# Reading a minibinder interface on a FabA/FabZ dehydratase

Our target is the beta-hydroxyacyl-(acyl-carrier-protein) dehydratase FabA/FabZ from Desulfuromonas.

Target sequence: MTSPVRNEILHSSCTDLRIEQDTAEQSFVLSEAFIGFSGHFPGYPIVPGVIQVLMAQIVAEQAGLVSQSPQAMQRAKFHRQLRPQERIVVRCTAKTVRGKSVIDAALLVDDELASTFWLTLA

Starting minibinder: MESKEFEHYKKLFLEELVEMEKEGEDYKDILRAFANFLPGLVSKEEIKETKLSEKAKKAFLELKEAIEKGLLPKDREKAIEKIGKKYGLIN

Computed backbone of the complex, before any changes:
Amino acid sequence: MTSPVRNEILHSSCTDLRIEQDTAEQSFVLSEAFIGFSGHFPGYPIVPGVIQVLMAQIVAEQAGLVSQSPQAMQRAKFHRQLRPQERIVVRCTAKTVRGKSVIDAALLVDDELASTFWLTLA
Amino acid sequence: MESKEFEHYKKLFLEELVEMEKEGEDYKDILRAFANFLPGLVSKEEIKETKLSEKAKKAFLELKEAIEKGLLPKDREKAIEKIGKKYGLIN
Repeated sequence: MTSPVRNEILHSSCTDLRIEQDTAEQSFVLSEAFIGFSGHFPGYPIVPGVIQVLMAQIVAEQAGLVSQSPQAMQRAKFHRQLRPQERIVVRCTAKTVRGKSVIDAALLVDDELASTFWLTLA
Repeated sequence: MESKEFEHYKKLFLEELVEMEKEGEDYKDILRAFANFLPGLVSKEEIKETKLSEKAKKAFLELKEAIEKGLLPKDREKAIEKIGKKYGLIN
């Protein structure tokens, strides 16, 4: 089921999905009018971490790396704020850690790491 | 719709915060993760119901209130340091 926020993220893509081995990557530019900001913050919109997780899930889903919601989040680091009009590269790498499937997600701007986290699957 | 999915991500995030504290991660990193995720999505009651330490709960509640009163993203690091020191979580 595609939600309004998911639809706006999908329409904000500026590259095709690229898959190399177990890594999927897609870039997005969010407008200042993106509904996912939801008043955060008037005059200074930033991409909330919950939206960053959703962007990673969308990329992983499109690449066929996942089909279900994550069971856990691990190793979350949010180093840098993400702003409208920045080209955000979302990179998801599928791996197995201690017998569990994991999506290792990274969001980057200008090749600088902004956020990282693992989404652990069943 | 989005609220159900965001509620799920919120639950996973709160569990990650508890694990970060258990593993002895730097409280600056823990408070920063909270501030960046979406503090308005997490209620006072939800914070109080976590297995976080009482000092961490007080720090999170104060940081949430500061953000709701208009603490700008550029000022968050100073606020994190001040609040963490206040509750004995940061040197």

Every structure and every effect on binding here is computed by a model rather than measured.

## The target's stretch from P70 to F78

We begin with L12E. In the binder's first helix, L12 rests against the target's P70, Q71 and A72. The modeled complex suggests that L12E greatly loosens binding relative to the starting design. Glutamate reaches only A72, and the binder's H8 and Y9 lose their hold on target P70. A charge probably suits this largely nonpolar patch poorly.

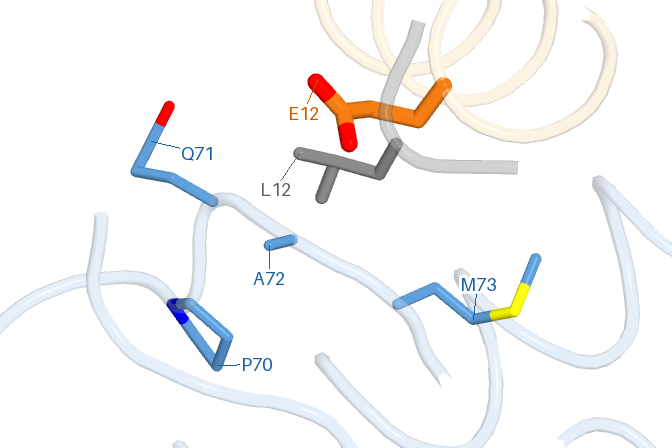
L12E near target P70, Q71, A72 and M73, with the old side chain gray, the new one orange and target residues blue. Dashes in these pictures mark polar contacts in a single prediction; only those that persist from model to model count as bonds in the text.

Next is A33K, in helix 2, where alanine just grazes target F78. Compared with the starting design, A33K is predicted to reduce affinity sharply. Lysine meets F78 and hydrogen-bonds to the target's A76 backbone, but binder E16 loses its bond to the R75 backbone, and binder E25 its salt bridge to K77. The long side chain seems to disturb its neighbors.

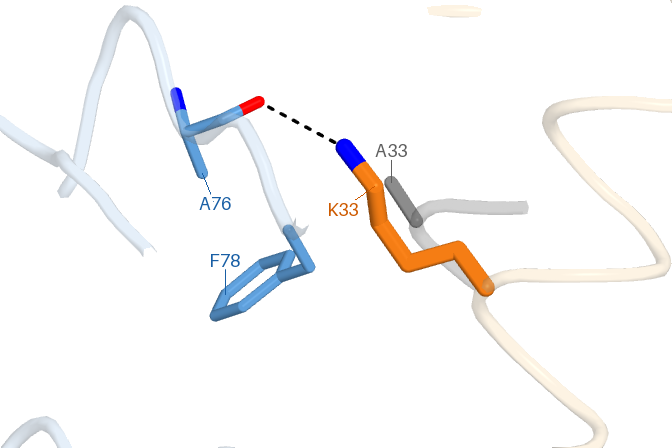
A33K with target A76 and F78.

Now take E25D, which shortens the loop glutamate paired with target K77. This mutant's predicted binding is on par with the starting design's. Aspartate makes no lasting contact, so that salt bridge looks dispensable, perhaps because binder D29 also pairs with K77. We keep glutamate.

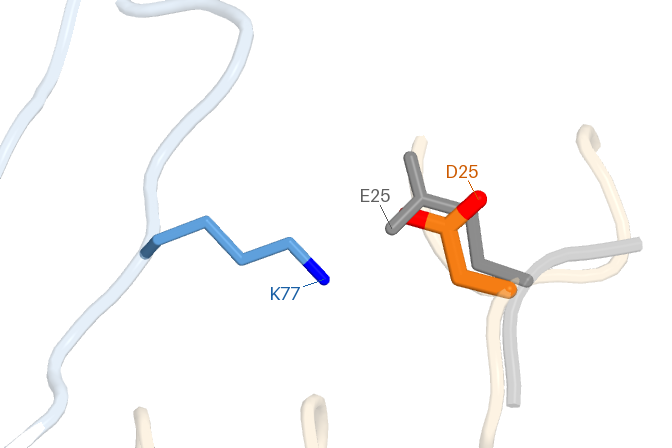
E25D with target K77.

## The rim near target Y44 and Q81

In binder helix 5, R76 brushes the target's F41 and I46, and the mutation is R76P. On the prediction, I'd call R76P a winner for binding, and it becomes the best design so far. Proline only skims target Q81, while binder R32 gains contact with target F78 and H79. Removing a long, positive side chain may let the binder settle differently.

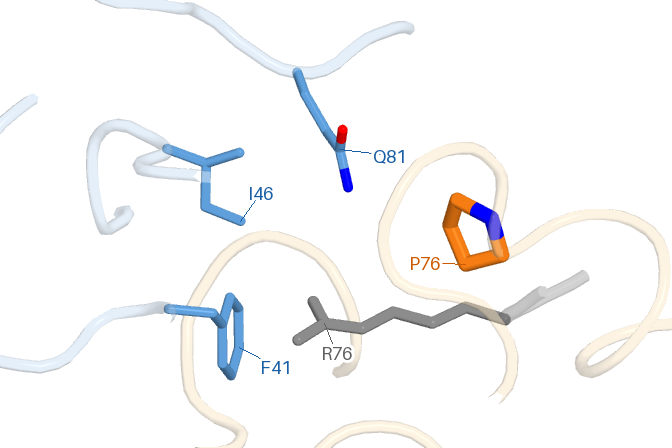
R76P with target F41, I46 and Q81.

K74E reverses the charge of a binder loop residue lying against target Y44. The model suggests that binding is essentially unchanged from the best design so far. Glutamate lies against Y44 too, so the contact probably depends little on charge. Lysine stays.

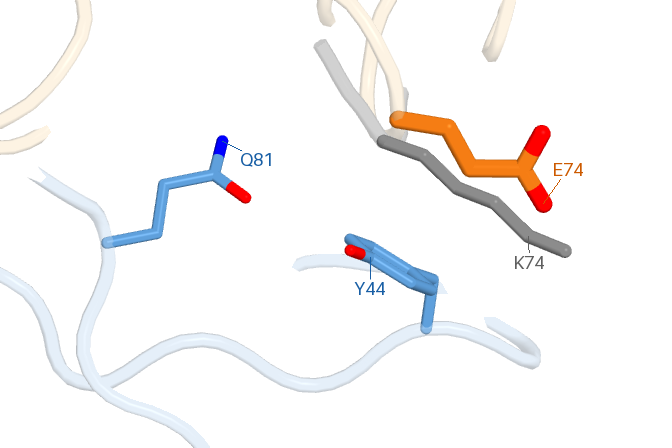
K74E with target Y44 and Q81.

P76D replaces the new proline, with its light touch on target Q81. This mutation is predicted to preserve affinity, and we keep proline. Aspartate hydrogen-bonds to Q81, while binder R32 loses target H79. Since aspartate does about as well, the earlier gain may owe more to losing arginine than to proline's ring.

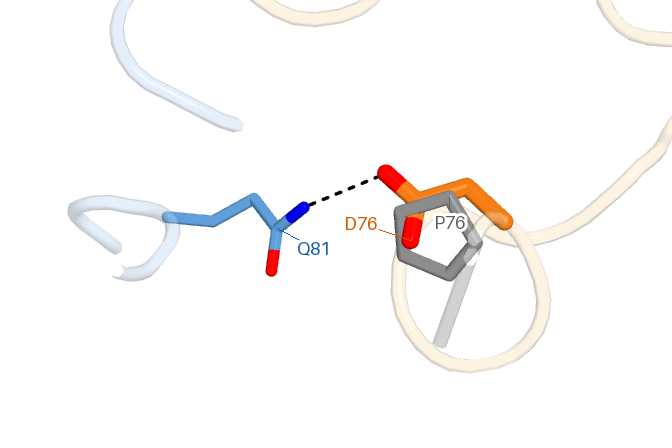
P76D with target Q81.

## The faces of helices 1 and 2

Consider E16W. Binder E16 sits against target M73, Q74 and A76, and hydrogen-bonds to the backbone of R75 and A76. The mutant's computed binding is weaker than that of the best design so far. Tryptophan touches M73, A76 and F78, but the backbone bonds are gone. Added bulk apparently cannot replace a carboxylate, which can accept hydrogen bonds from backbone amides.

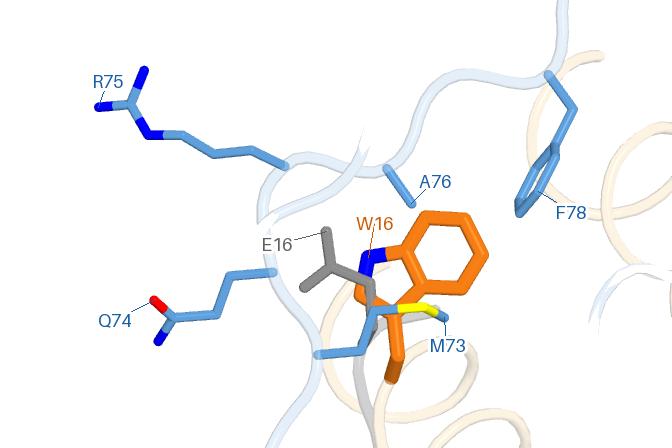
E16W with target M73, Q74, R75, A76 and F78.

M1L changes the binder's first residue, which has no consistent partner on the target. I'd call M1L neutral for predicted binding. Leucine reaches target V5, but a contact at a presumably mobile chain end may be worth little. Methionine stays.

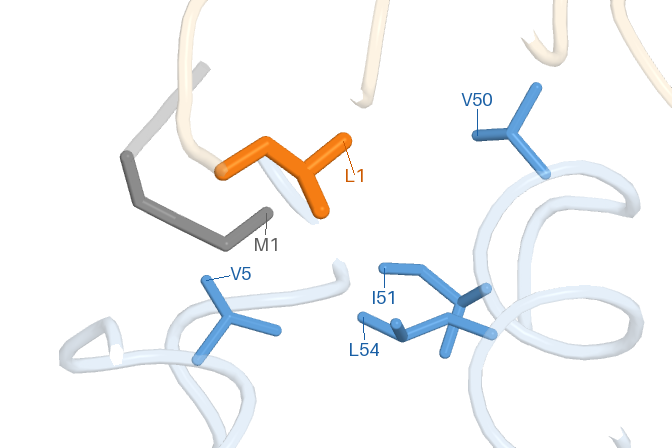
M1L with target V5, V50, I51 and L54, the old binder laid onto the new pose.

With A33Y we return to the alanine, which now sits against target F78. The modeled complex suggests looser binding than in the best design so far. Tyrosine meets target M73 and A76 instead, and binder F13 gains contacts, but binder F6 loses target V5 and L54, and binder L12 loses Q71. Taken with lysine, this suggests that a large residue here shifts helix 1.

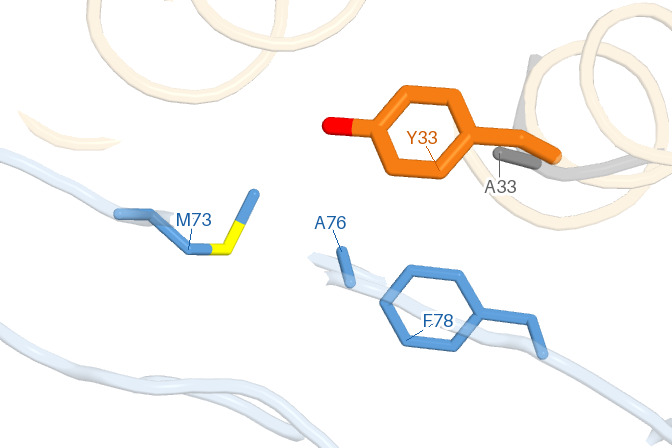
A33Y with target M73, A76 and F78.

E16R puts a positive charge in place of the glutamate bonded to the target's R75 and A76 backbone. It is predicted to reduce affinity drastically. Arginine still touches M73 and Q74, but the backbone bonds vanish, as do the salt bridges from binder E25 and D29 to target K77. Like tryptophan, arginine is ill suited to accepting those bonds, and its charge near target R75 and K77 may add to the cost.

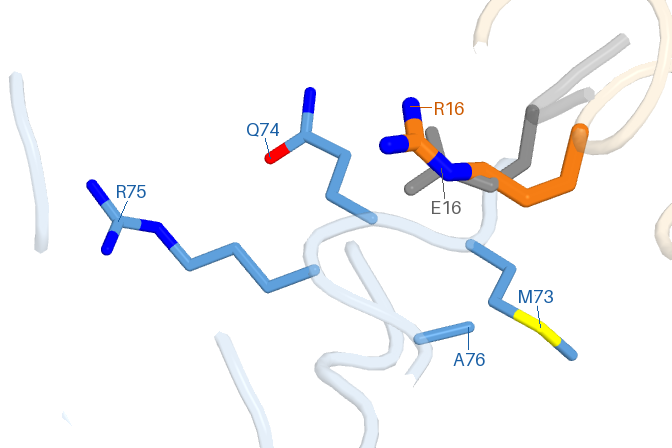
E16R with target M73, Q74, R75 and A76.

## Hydrophobic contacts and flanking loops

I67H alters the helix 4 isoleucine that leans on target F41. Here the predicted binding is weaker than that of the best design so far. Histidine still touches F41, so the contacts alone don't explain it. A polar ring may simply be a poorer partner for phenylalanine.

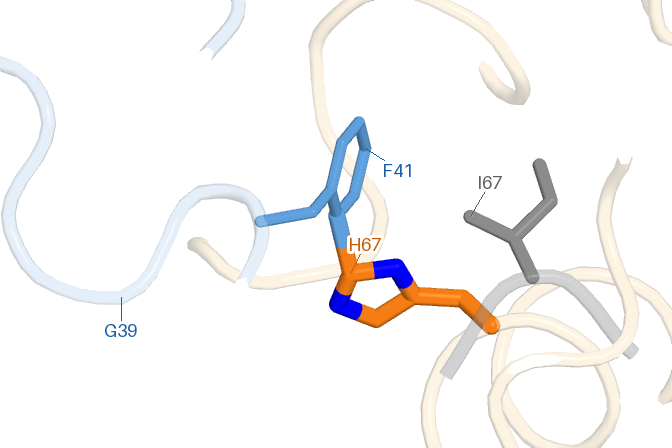
I67H with target G39 and F41.

Y9Q removes the binder ring nestled among target V50, V53, L54 and P70. Going by the model, I'd call it a loser for binding. Glutamine retains only V53, and binder F6 loses target V5. A slimmer, polar side chain probably leaves this hydrophobic surface poorly covered.

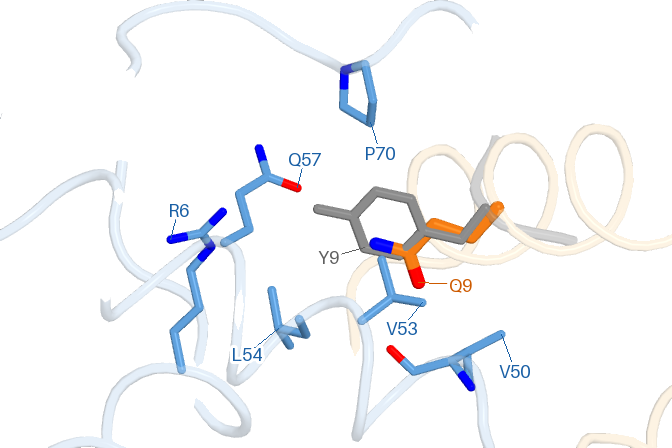
Y9Q with target R6, V50, V53, L54, Q57 and P70.

E25D comes up again, now alongside P76, with the glutamate still paired to target K77. The model suggests no real change in binding. Aspartate again loses the salt bridge, supporting the idea that it contributes little. E25 remains.

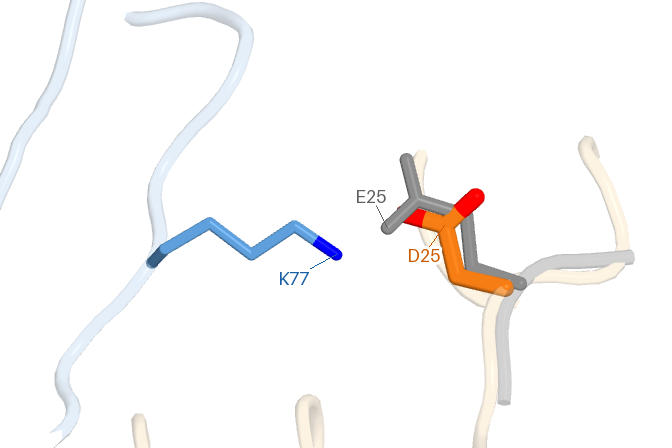
E25D with target K77.

L72K changes a binder loop residue that makes no regular contact with the target. Compared with the best design so far, L72K is predicted to enhance affinity, and we carry it forward. Lysine finds no partner either. Elsewhere, binder N36 gains a hydrogen bond to the target's H79 backbone and contact with R80, and binder L38 reaches F41, though binder R32 loses F78. The effect looks indirect, perhaps a repositioned loop, and the contacts don't reveal how it arises.

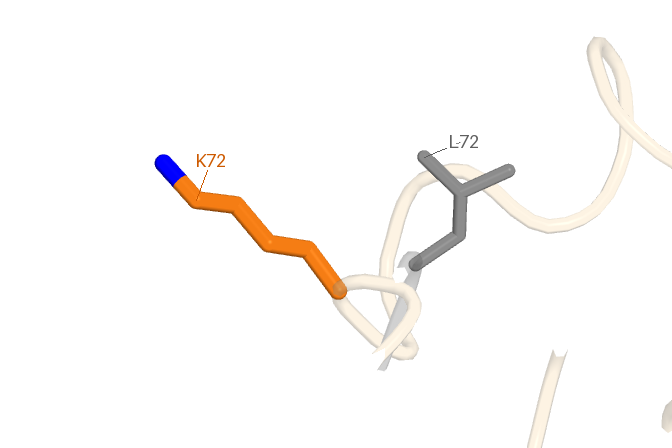
L72K, with no target residue close enough to be drawn.

## The start of helix 1

Now E2L. Binder E2 lies against target S3 and V5 and hydrogen-bonds to the V5 backbone. This mutant's computed binding is weaker than that of the best design so far. Leucine holds none of those contacts, and binder L38 loses target I46. The hydrogen bond probably helps secure this end of the helix.

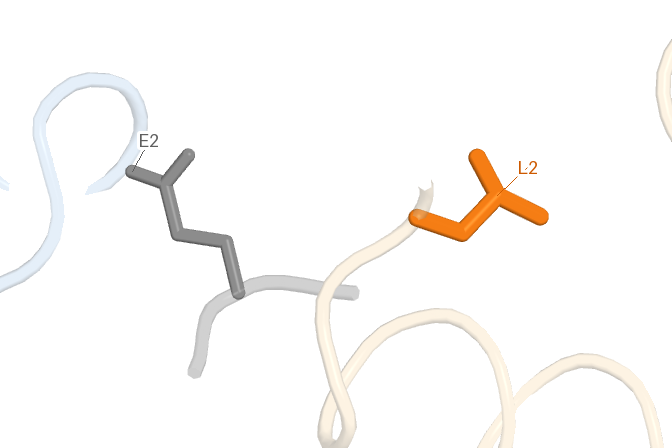
E2L, the old binder laid onto the new pose, with no target residue close enough to be drawn.

Y9F removes just the hydroxyl from the tyrosine set against target V50, V53, L54 and P70. I'd call Y9F a loser for predicted binding. Phenylalanine touches the same residues, so the contacts offer no explanation. Since glutamine also falls short, both ring and hydroxyl seem to matter.

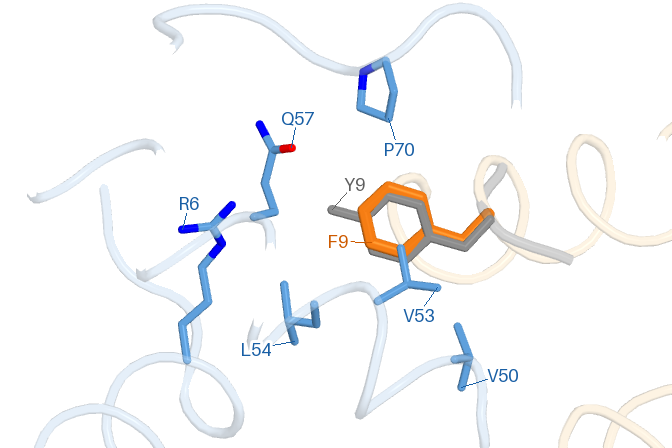
Y9F with target R6, V50, V53, L54, Q57 and P70.

## The whole interface

The best design overall carries R76P and L72K. It is predicted to bind far better than the starting design, and the model is confident in its interface.

Final minibinder: MESKEFEHYKKLFLEELVEMEKEGEDYKDILRAFANFLPGLVSKEEIKETKLSEKAKKAFLELKEAIEKGLKPKDPEKAIEKIGKKYGLIN

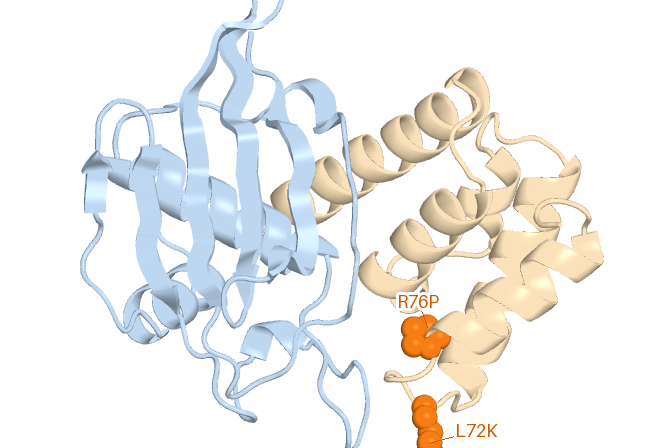
The whole final complex, with the target pale blue, the binder pale orange and the side chains that differ from the start as orange spheres.

So what does this target want? The predictions favor a first helix with tyrosine at binder position 9, covering target V50, V53, L54 and P70, and leucine at 12, against P70 through A72. They favor glutamates that hydrogen-bond to target backbone: binder E16 to R75 and A76, and binder E2 to V5. Binder position 33 does best small, beside target F78, and position 67 prefers isoleucine to histidine against target F41. Binder F6, F13, N36, F37 and L38 also make extensive contacts, though no mutant tests them.

At the binder's rim, the predictions favor lysine over leucine at 72, and proline or aspartate over arginine at 76, while positions 1, 25 and 74 tolerate the mutations tried. They argue against a negative charge at 12, against large residues at 33, against even phenylalanine at 9, and against trading backbone hydrogen bonds for hydrophobic bulk or, above all, for a positive charge at 16.